# Designing a nanobody against a Rhizobium TNase-like protein

The target is a TNase-like domain-containing protein from Rhizobium.

Target sequence: MEVVSRSVNATFCENKACEPVSVRIRTGDTFIMYRWGDHREPVRIANIDAPHTHANCIGERVNAQRAVDRLARYLNRATFTMARLHTDQAGTIAFVSINNRDLGDILSRDRVVRPWEPRHHSWCSGR

Starting nanobody, numbered sequentially along the chain: QVQLQESGGGLVQAGGSLRLSCAASGNTSSSISMGWYRQAPGKEREFVAAILALGSTYYADSVKGRFTISRDNAKNTVYLQMNSLKPEDTAVYYCASLFSDYWGQGTQVTVSS

A model of the two together, with the target as the first chain:
Amino acid sequence: MEVVSRSVNATFCENKACEPVSVRIRTGDTFIMYRWGDHREPVRIANIDAPHTHANCIGERVNAQRAVDRLARYLNRATFTMARLHTDQAGTIAFVSINNRDLGDILSRDRVVRPWEPRHHSWCSGR
Amino acid sequence: QVQLQESGGGLVQAGGSLRLSCAASGNTSSSISMGWYRQAPGKEREFVAAILALGSTYYADSVKGRFTISRDNAKNTVYLQMNSLKPEDTAVYYCASLFSDYWGQGTQVTVSS
């Protein structure tokens, strides 16, 4: 089983200005935002940890698909904002909000991701 | 429109403590996600701590275990308790609404060796 990525359209608002964006969902906690001028901005949602899409165990890959689909559902046709924490080699680390609700908290309550922790946590049974 | 006002900065010796306050006025902040950032001279502004609307908290690695963010919703005030301060913590500290782009004017914290 291979996890299928999703692409959605949304509106990104920052500094009291908004722009339409297309968003490619990579995992339940990462997406790529395509902004004006072909600007590509990868984003990791800082407060969650999603199942890996290429994990060795099938249970994690199944949960990864659920997380991807749920993140896509929330972002599709949504207006979202970000609170930027920092940037690393992989992109922007940020909290993401829809309607003043933190998207990471929403996804954690849906039990498709877990709150982020410094210690690695297995998504596969008993590990 | 929200206005944010920091207070509680000052000069402190290394190992000491300070508590910063961020009072919000205008449209109430009882469910707003709030954060602290800091900027030292010649450096980029960096994230310090956040308290999200539902109460979860997050910290930069450099302050974890030493700083605590908290909120008093009745007073519309967010606090940053800073313990075990180091000279590296010297900066102007800003509070901000995380998703609405409102910022305070900043309060200076200086930690002497």
């Amino acid at each position: 089983m291979e996890v299928v990525s999703r692409s959605v359209n949304a509106t990104f608002c920052e500094n009291k200005a908004c722009e339409p964006v297309s968003v490619r969902i990579r995992t339940g906690d990462t997406f790529i935002m395509y902004r004006w001028g072909d600007h590509r901005e990868p984003v990791r949602i800082a407060n969650i940890d999603a199942p890996h899409t290429h994990a060795n165990c099938i249970g994690e890959r199944v949960n990864a698909q659920r997380a991807v689909d749920r993140l896509a559902r929330y972002l599709n046709r949504a207006t979202f904002t970000m609170a930027r924490l920092h940037t690393d080699q992989a992109g922007t680390i940020a909290f993401v909000s829809i309607n003043n609700r933190d998207l990471g908290d929403i996804l954690s309550r849906d039990r498709v991701v877990r709150p982020w922790e410094p210690r690695h946590h297995s998504w596969c049974s008993g590990r | 429109q929200v206005q944010l006002q920091e207070s509680g900065g000052g000069l402190v010796q290394a190992g000491g403590s300070l508590r910063l306050s961020c009072a919000a006025s205008g449209n109430t902040s009882s469910s707003i996600s709030m954060g602290w950032y800091r900027q030292a001279p010649g450096k980029e502004r960096e994230f310090v701590a956040a308290i999200l609307a539902l109460g979860s908290t997050y910290y930069a690695d450099s302050v974890k275990g030493r700083f605590t963010i908290s909120r008093d919703n009745a007073k519309n005030t967010v606090y940053l308790q800073m313990n075990s301060l180091k000279p590296e913590d010297t900066a102007v500290y800003y509070c901000a609404s995380l998703f609405s782009d409102y910022w305070g004017q900043g309060t200076q914290v200086t930690v002497s060796s």

All structures and binding outcomes here are computed from models of the interface, not measured.

## 1. What does L52F do in CDR2?

The design is predicted to bind better than the starting nanobody. The binder's L52 rests against target F95 and D102, and phenylalanine keeps both contacts while also reaching N47. A broad, flat ring probably covers this surface more fully than a branched chain. L52F is carried forward into the working design.

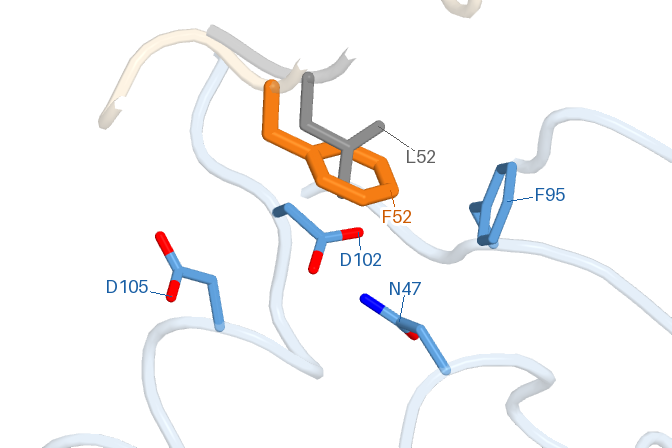
L52F beside target N47, F95, D102 and D105, with the old side chain gray, the new one orange and target residues blue. Throughout, dashed lines are the polar contacts of just the one model drawn; only those that persist from model to model count as bonds in the text.

## 2. What happens with A53L and F99H together?

Predicted affinity falls sharply. In CDR2, position 53 goes from no lasting contact to a backbone hydrogen bond with target D105. In CDR3, F99 lies across target M82, A83, F95, V96 and S97; histidine loses the first two and hydrogen-bonds to D102. The new bonds may not repay the lost nonpolar contact, though neither swap can be blamed separately.

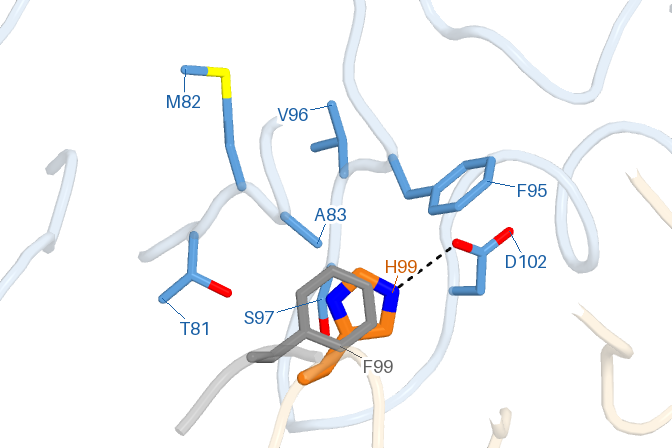
F99H with target T81, M82, A83, F95, V96, S97 and D102.

## 3. How does L98G in CDR3 fare?

It is predicted to weaken binding greatly. The binder's L98 sits against target A83 and F95, and with glycine the model finds no reliable placement for the nanobody. Removing the side chain probably leaves a hydrophobic gap and loosens the loop.

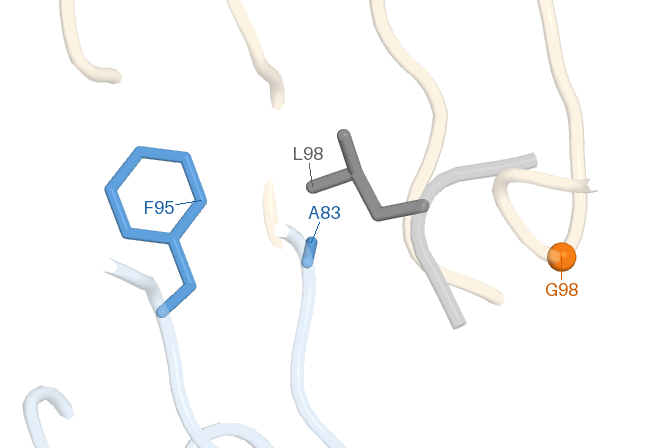
L98G laid onto the earlier design's pose, with target A83 and F95.

## 4. What follows from F99W?

Predicted affinity is about the same. Tryptophan keeps target A83, F95, V96 and S97, trading M82 for N100 and D102. Elsewhere, the binder's F52 loses target N47 and its L98 loses target F95. The larger ring seems to fit, with gains and losses cancelling, and the working design keeps F99.

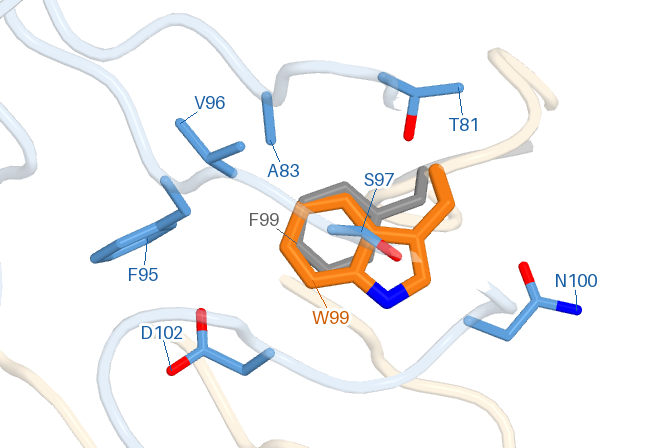
F99W with target T81, A83, F95, V96, S97, N100 and D102.

## 5. What is the effect of Y58S in CDR2?

The predicted effect is negative. In the working design, Y58 spans target A46, N47, L85, F95 and W116, whereas serine reaches only F95. A short polar side chain apparently leaves too much of this largely nonpolar patch uncovered.

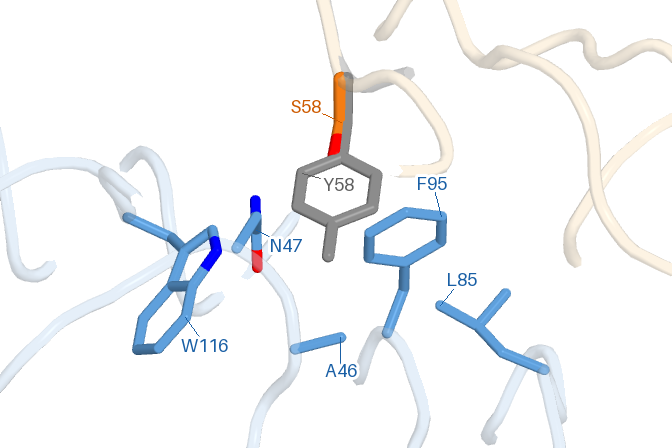
Y58S with target A46, N47, L85, F95 and W116.

## 6. How does Y58H compare?

The calculation shows no clear preference. Histidine loses target A46 and L85 but still meets N47, F95 and W116. Its flat aromatic ring may preserve the most useful part of tyrosine's contact, which serine cannot do. Y58 stays in the working design.

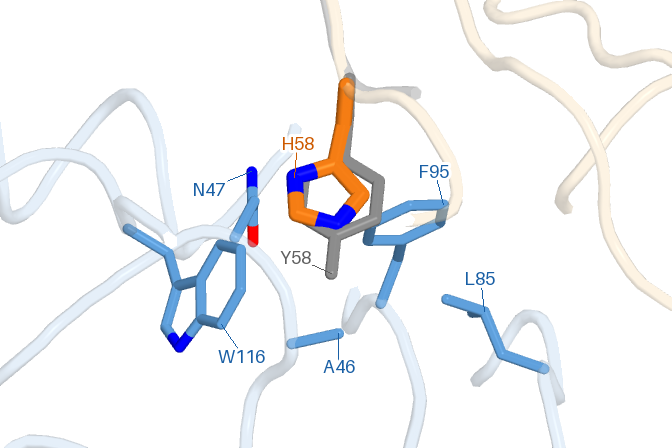
Y58H with target A46, N47, L85, F95 and W116.

## 7. What do F52Y and S56G do as a pair?

This design is predicted to bind far worse. Before these CDR2 swaps, F52 meets target N47, F95 and D102, while S56 only grazes D105. Afterward, the binder's position is too uncertain to read contacts from. The added hydroxyl may be hard to accommodate, or glycine may make the loop too flexible; the pair cannot tell us which.

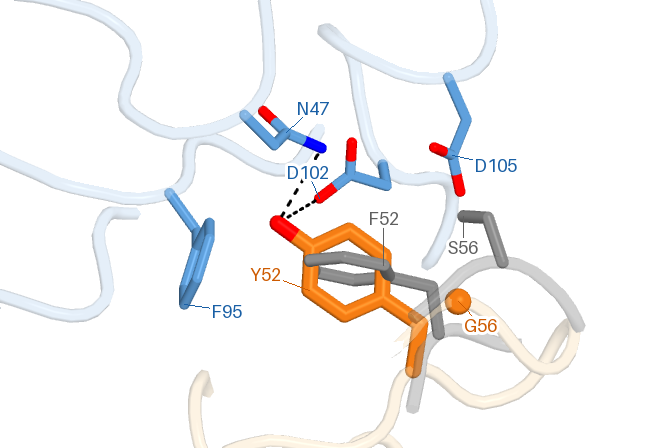
F52Y and S56G with target N47, F95, D102 and D105.

## 8. What happens with F52D?

The swap is strongly disfavored by the calculation, and no dependable binding arrangement emerges. Aspartate removes the ring that lies against target N47, F95 and D102. It would also bring a negative charge near target D102 and D105, so repulsion plausibly adds to the lost packing.

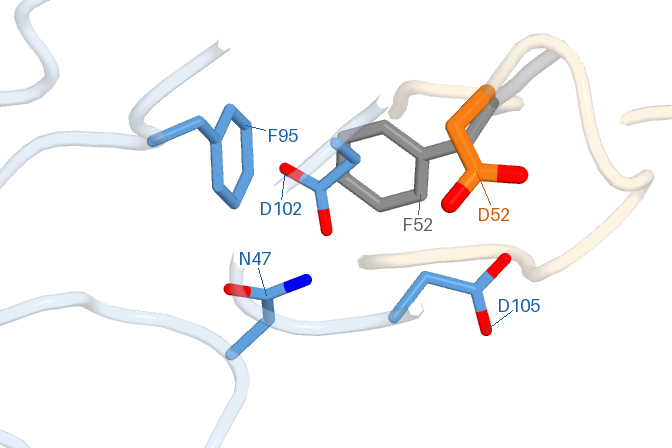
F52D laid onto the earlier design's pose, with target N47, F95, D102 and D105.

## 9. How do Y58N and S100N fare together?

They are predicted to weaken binding. Like serine, asparagine at 58 keeps only target F95 from tyrosine's patch. In CDR3, the binder's S100 has no stable contact, and its replacement hydrogen-bonds to the target's own N100. The resemblance to Y58S suggests that losing the ring is costly, but these swaps are not tested separately.

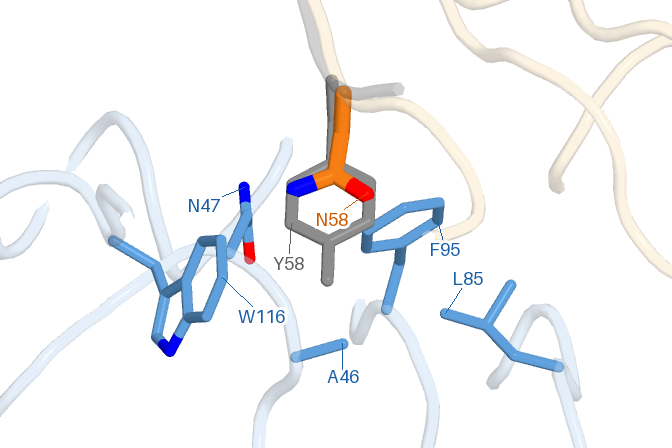
Y58N with target A46, N47, L85, F95 and W116.

## 10. What does F52M change?

Predicted affinity falls. Methionine keeps target F95 and D102 but loses N47, while the binder's F99 gains contact with target D102. Methionine is hydrophobic, as the original leucine is, so the shortfall of both suggests that phenylalanine's rigid, flat shape matters too.

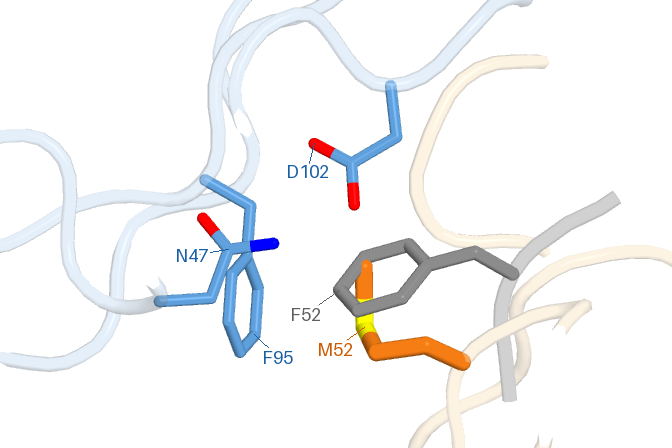
F52M with target N47, F95 and D102.

## 11. What follows from L98R?

The predicted effect is strongly negative, and the model cannot settle on a bound position. Arginine puts a long, charged side chain where leucine meets target A83 and F95. Burying a charge against these nonpolar residues is probably costly. Together with L98G, this suggests a need for hydrophobic bulk of suitable size.

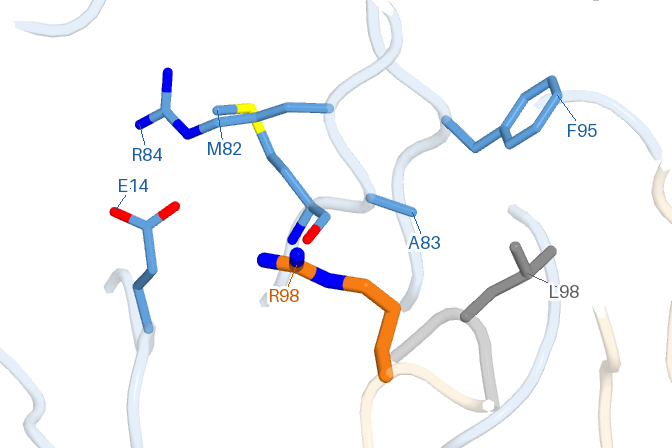
L98R laid onto the earlier design's pose, with target E14, M82, A83, R84 and F95.

## 12. How does Y58R fare?

The design is predicted to bind much worse. Arginine keeps target F95 and W116 and hydrogen-bonds to the backbone of A46, but loses N47 and L85. The binder's F99 also changes partners, giving up target M82 and gaining a backbone hydrogen bond with T81. A long, charged chain seems to suit this patch poorly and may disturb the fit elsewhere.

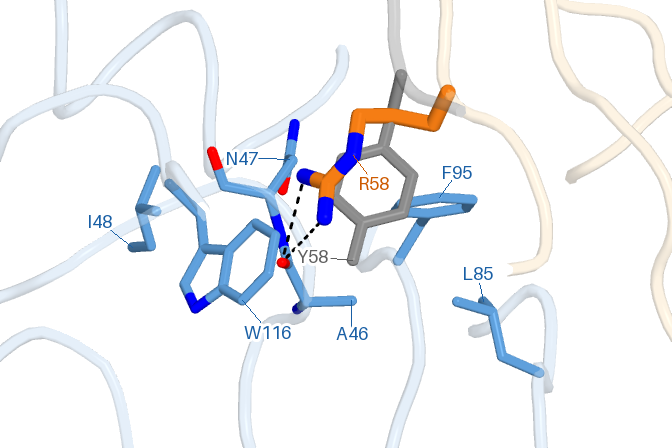
Y58R with target A46, N47, I48, L85, F95 and W116.

## 13. What happens with A53N and L98E together?

Predicted affinity falls steeply, and the modeled complex is too uncertain to interpret. The binder's A53 has no persistent contact to lose, whereas glutamate at 98 replaces leucine's contact with target A83 and F95 with a charged group. The earlier swaps at 98 make L98E the likelier cause, though A53N may contribute.

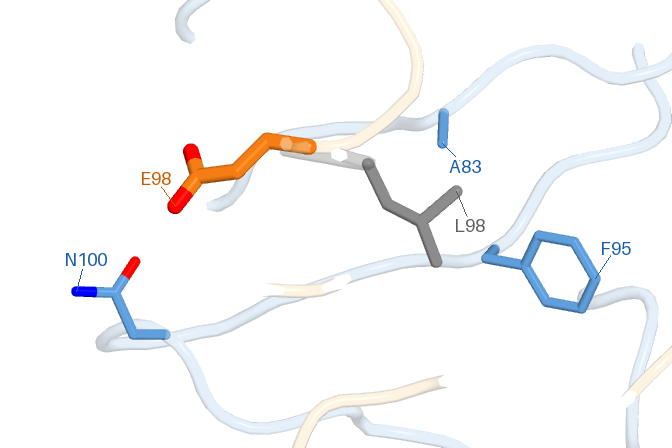
L98E with target A83, F95 and N100.

## 14. What is the effect of A50V in CDR2?

It is predicted to weaken binding severely. Alanine and valine both touch target F95, so the contacts do not explain the result. One possibility is that valine's extra methyl groups crowd a tight space.

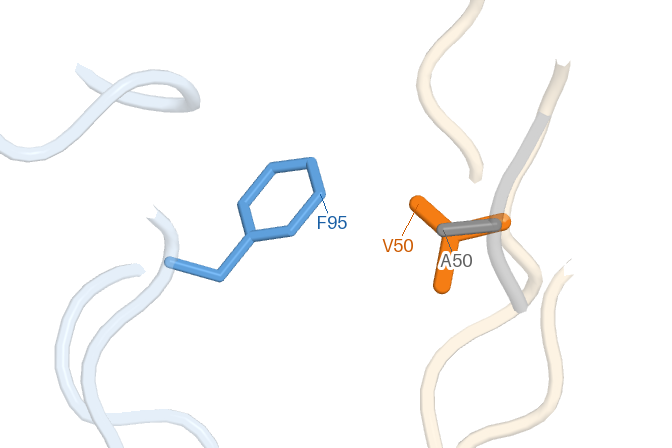
A50V with target F95.

## 15. How do Y58H and L98T behave together?

The calculation strongly disfavors the pair and yields no trustworthy placement. Neither the binder's Y58 patch, from target A46 to W116, nor its L98 contacts with target A83 and F95 can be confirmed after the swaps. Y58H alone makes little difference, which points to L98T or its combination with histidine. Threonine is shorter and more polar than leucine, and probably covers the site poorly.

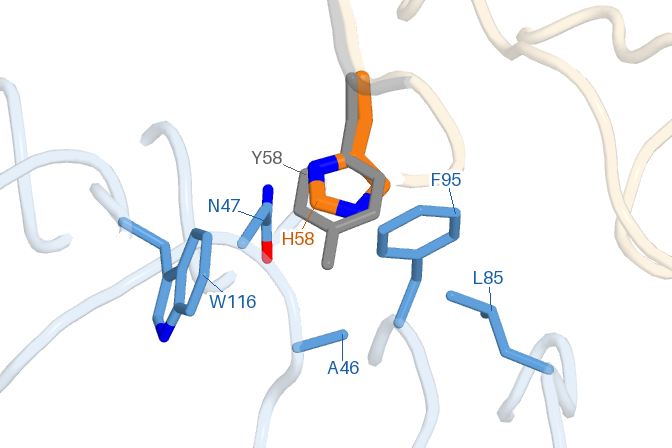
Y58H laid onto the earlier design's pose, with target A46, N47, L85, F95 and W116.

## 16. What does F52R do?

The design is predicted to bind worse. Arginine still touches target N47 and F95 and forms salt bridges with D102 and D105. However, the binder's F47 loses target F95, its Y58 loses target N47, and its F99 loses target M82. The smaller penalty than with aspartate fits the nearby negative charges, but the salt bridges apparently do not repay the disturbed packing.

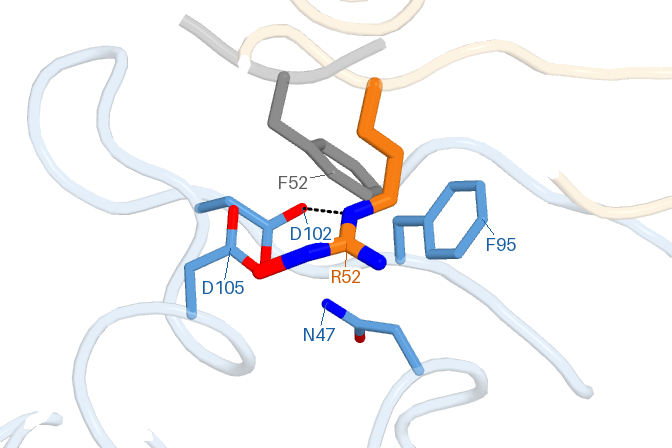
F52R with target N47, F95, D102 and D105.

## 17. What follows from S33N and A53S?

Predicted affinity rises. In CDR1, S33 has no lasting contact, while asparagine hydrogen-bonds to target N100 at both its backbone and its side chain. Position 53 makes no consistent contact before or after. The gain comes even though the binder's F52 loses target N47 and its L98 loses target F95. The new hydrogen bonds are a plausible cause, but neither swap is isolated. Both join the working design.

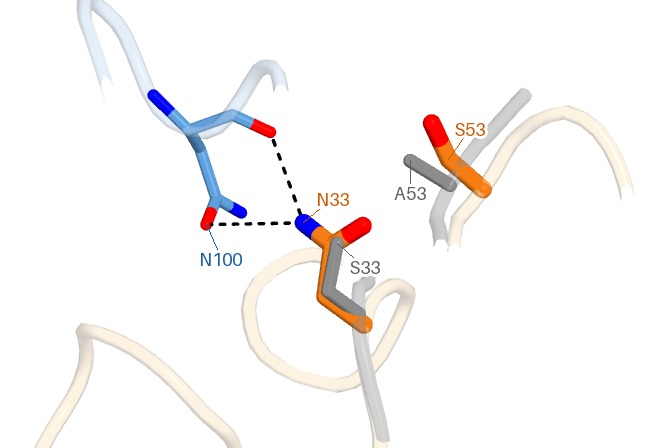
S33N and A53S with target N100.

## 18. How does Y58F compare?

The swap is predicted to strengthen binding, and it is kept. Phenylalanine meets the same target residues as tyrosine: A46, N47, L85, F95 and W116. The contacts therefore do not explain the gain, though dropping the hydroxyl may avoid the cost of shielding a polar group from water.

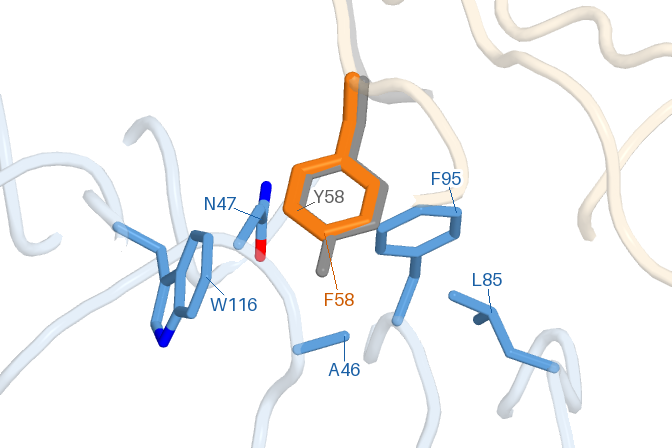
Y58F with target A46, N47, L85, F95 and W116.

## Which design comes out on top?

The best design carries S33N, L52F, A53S and Y58F. It is predicted to bind far better than the starting nanobody, and its interface is modeled with confidence.

Final sequence: QVQLQESGGGLVQAGGSLRLSCAASGNTSSSINMGWYRQAPGKEREFVAAIFSLGSTFYADSVKGRFTISRDNAKNTVYLQMNSLKPEDTAVYYCASLFSDYWGQGTQVTVSS

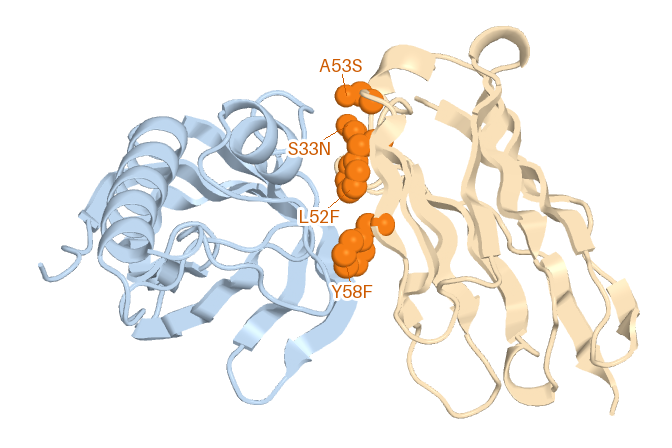
The whole final complex, with the target pale blue, the binder pale orange and the side chains that differ from the start as orange spheres.

## What does this target want from a binder?

The predictions favor nonpolar side chains gathered around target F95 and its neighboring strand residues. At binder position 52 they favor phenylalanine, against target F95 and D102. Position 58 suits a ring across the target patch that includes L85 and W116, with phenylalanine ahead of tyrosine and histidine. Position 99 suits a large aromatic, either phenylalanine or tryptophan. Leucine at 98 and alanine at 50 fare better than every replacement tried.

Around this core, the favored design places binder N33 to hydrogen-bond with target N100, with serine at 53 as its companion swap. In the final model, binder I32 also touches target N100, L54 meets target R109, and S56 hydrogen-bonds to target D105. The untested framework residues F47 and Y37 contribute, respectively, contact with target L85 and F95 and a hydrogen bond to the backbone of target R84.

The calculations argue against charges at binder positions 52, 58 and 98, small polar residues at 58, a shortened side chain at 98, and added bulk at 50. They favor new polar contacts when the hydrophobic core stays largely intact, and disfavor those gained at its expense.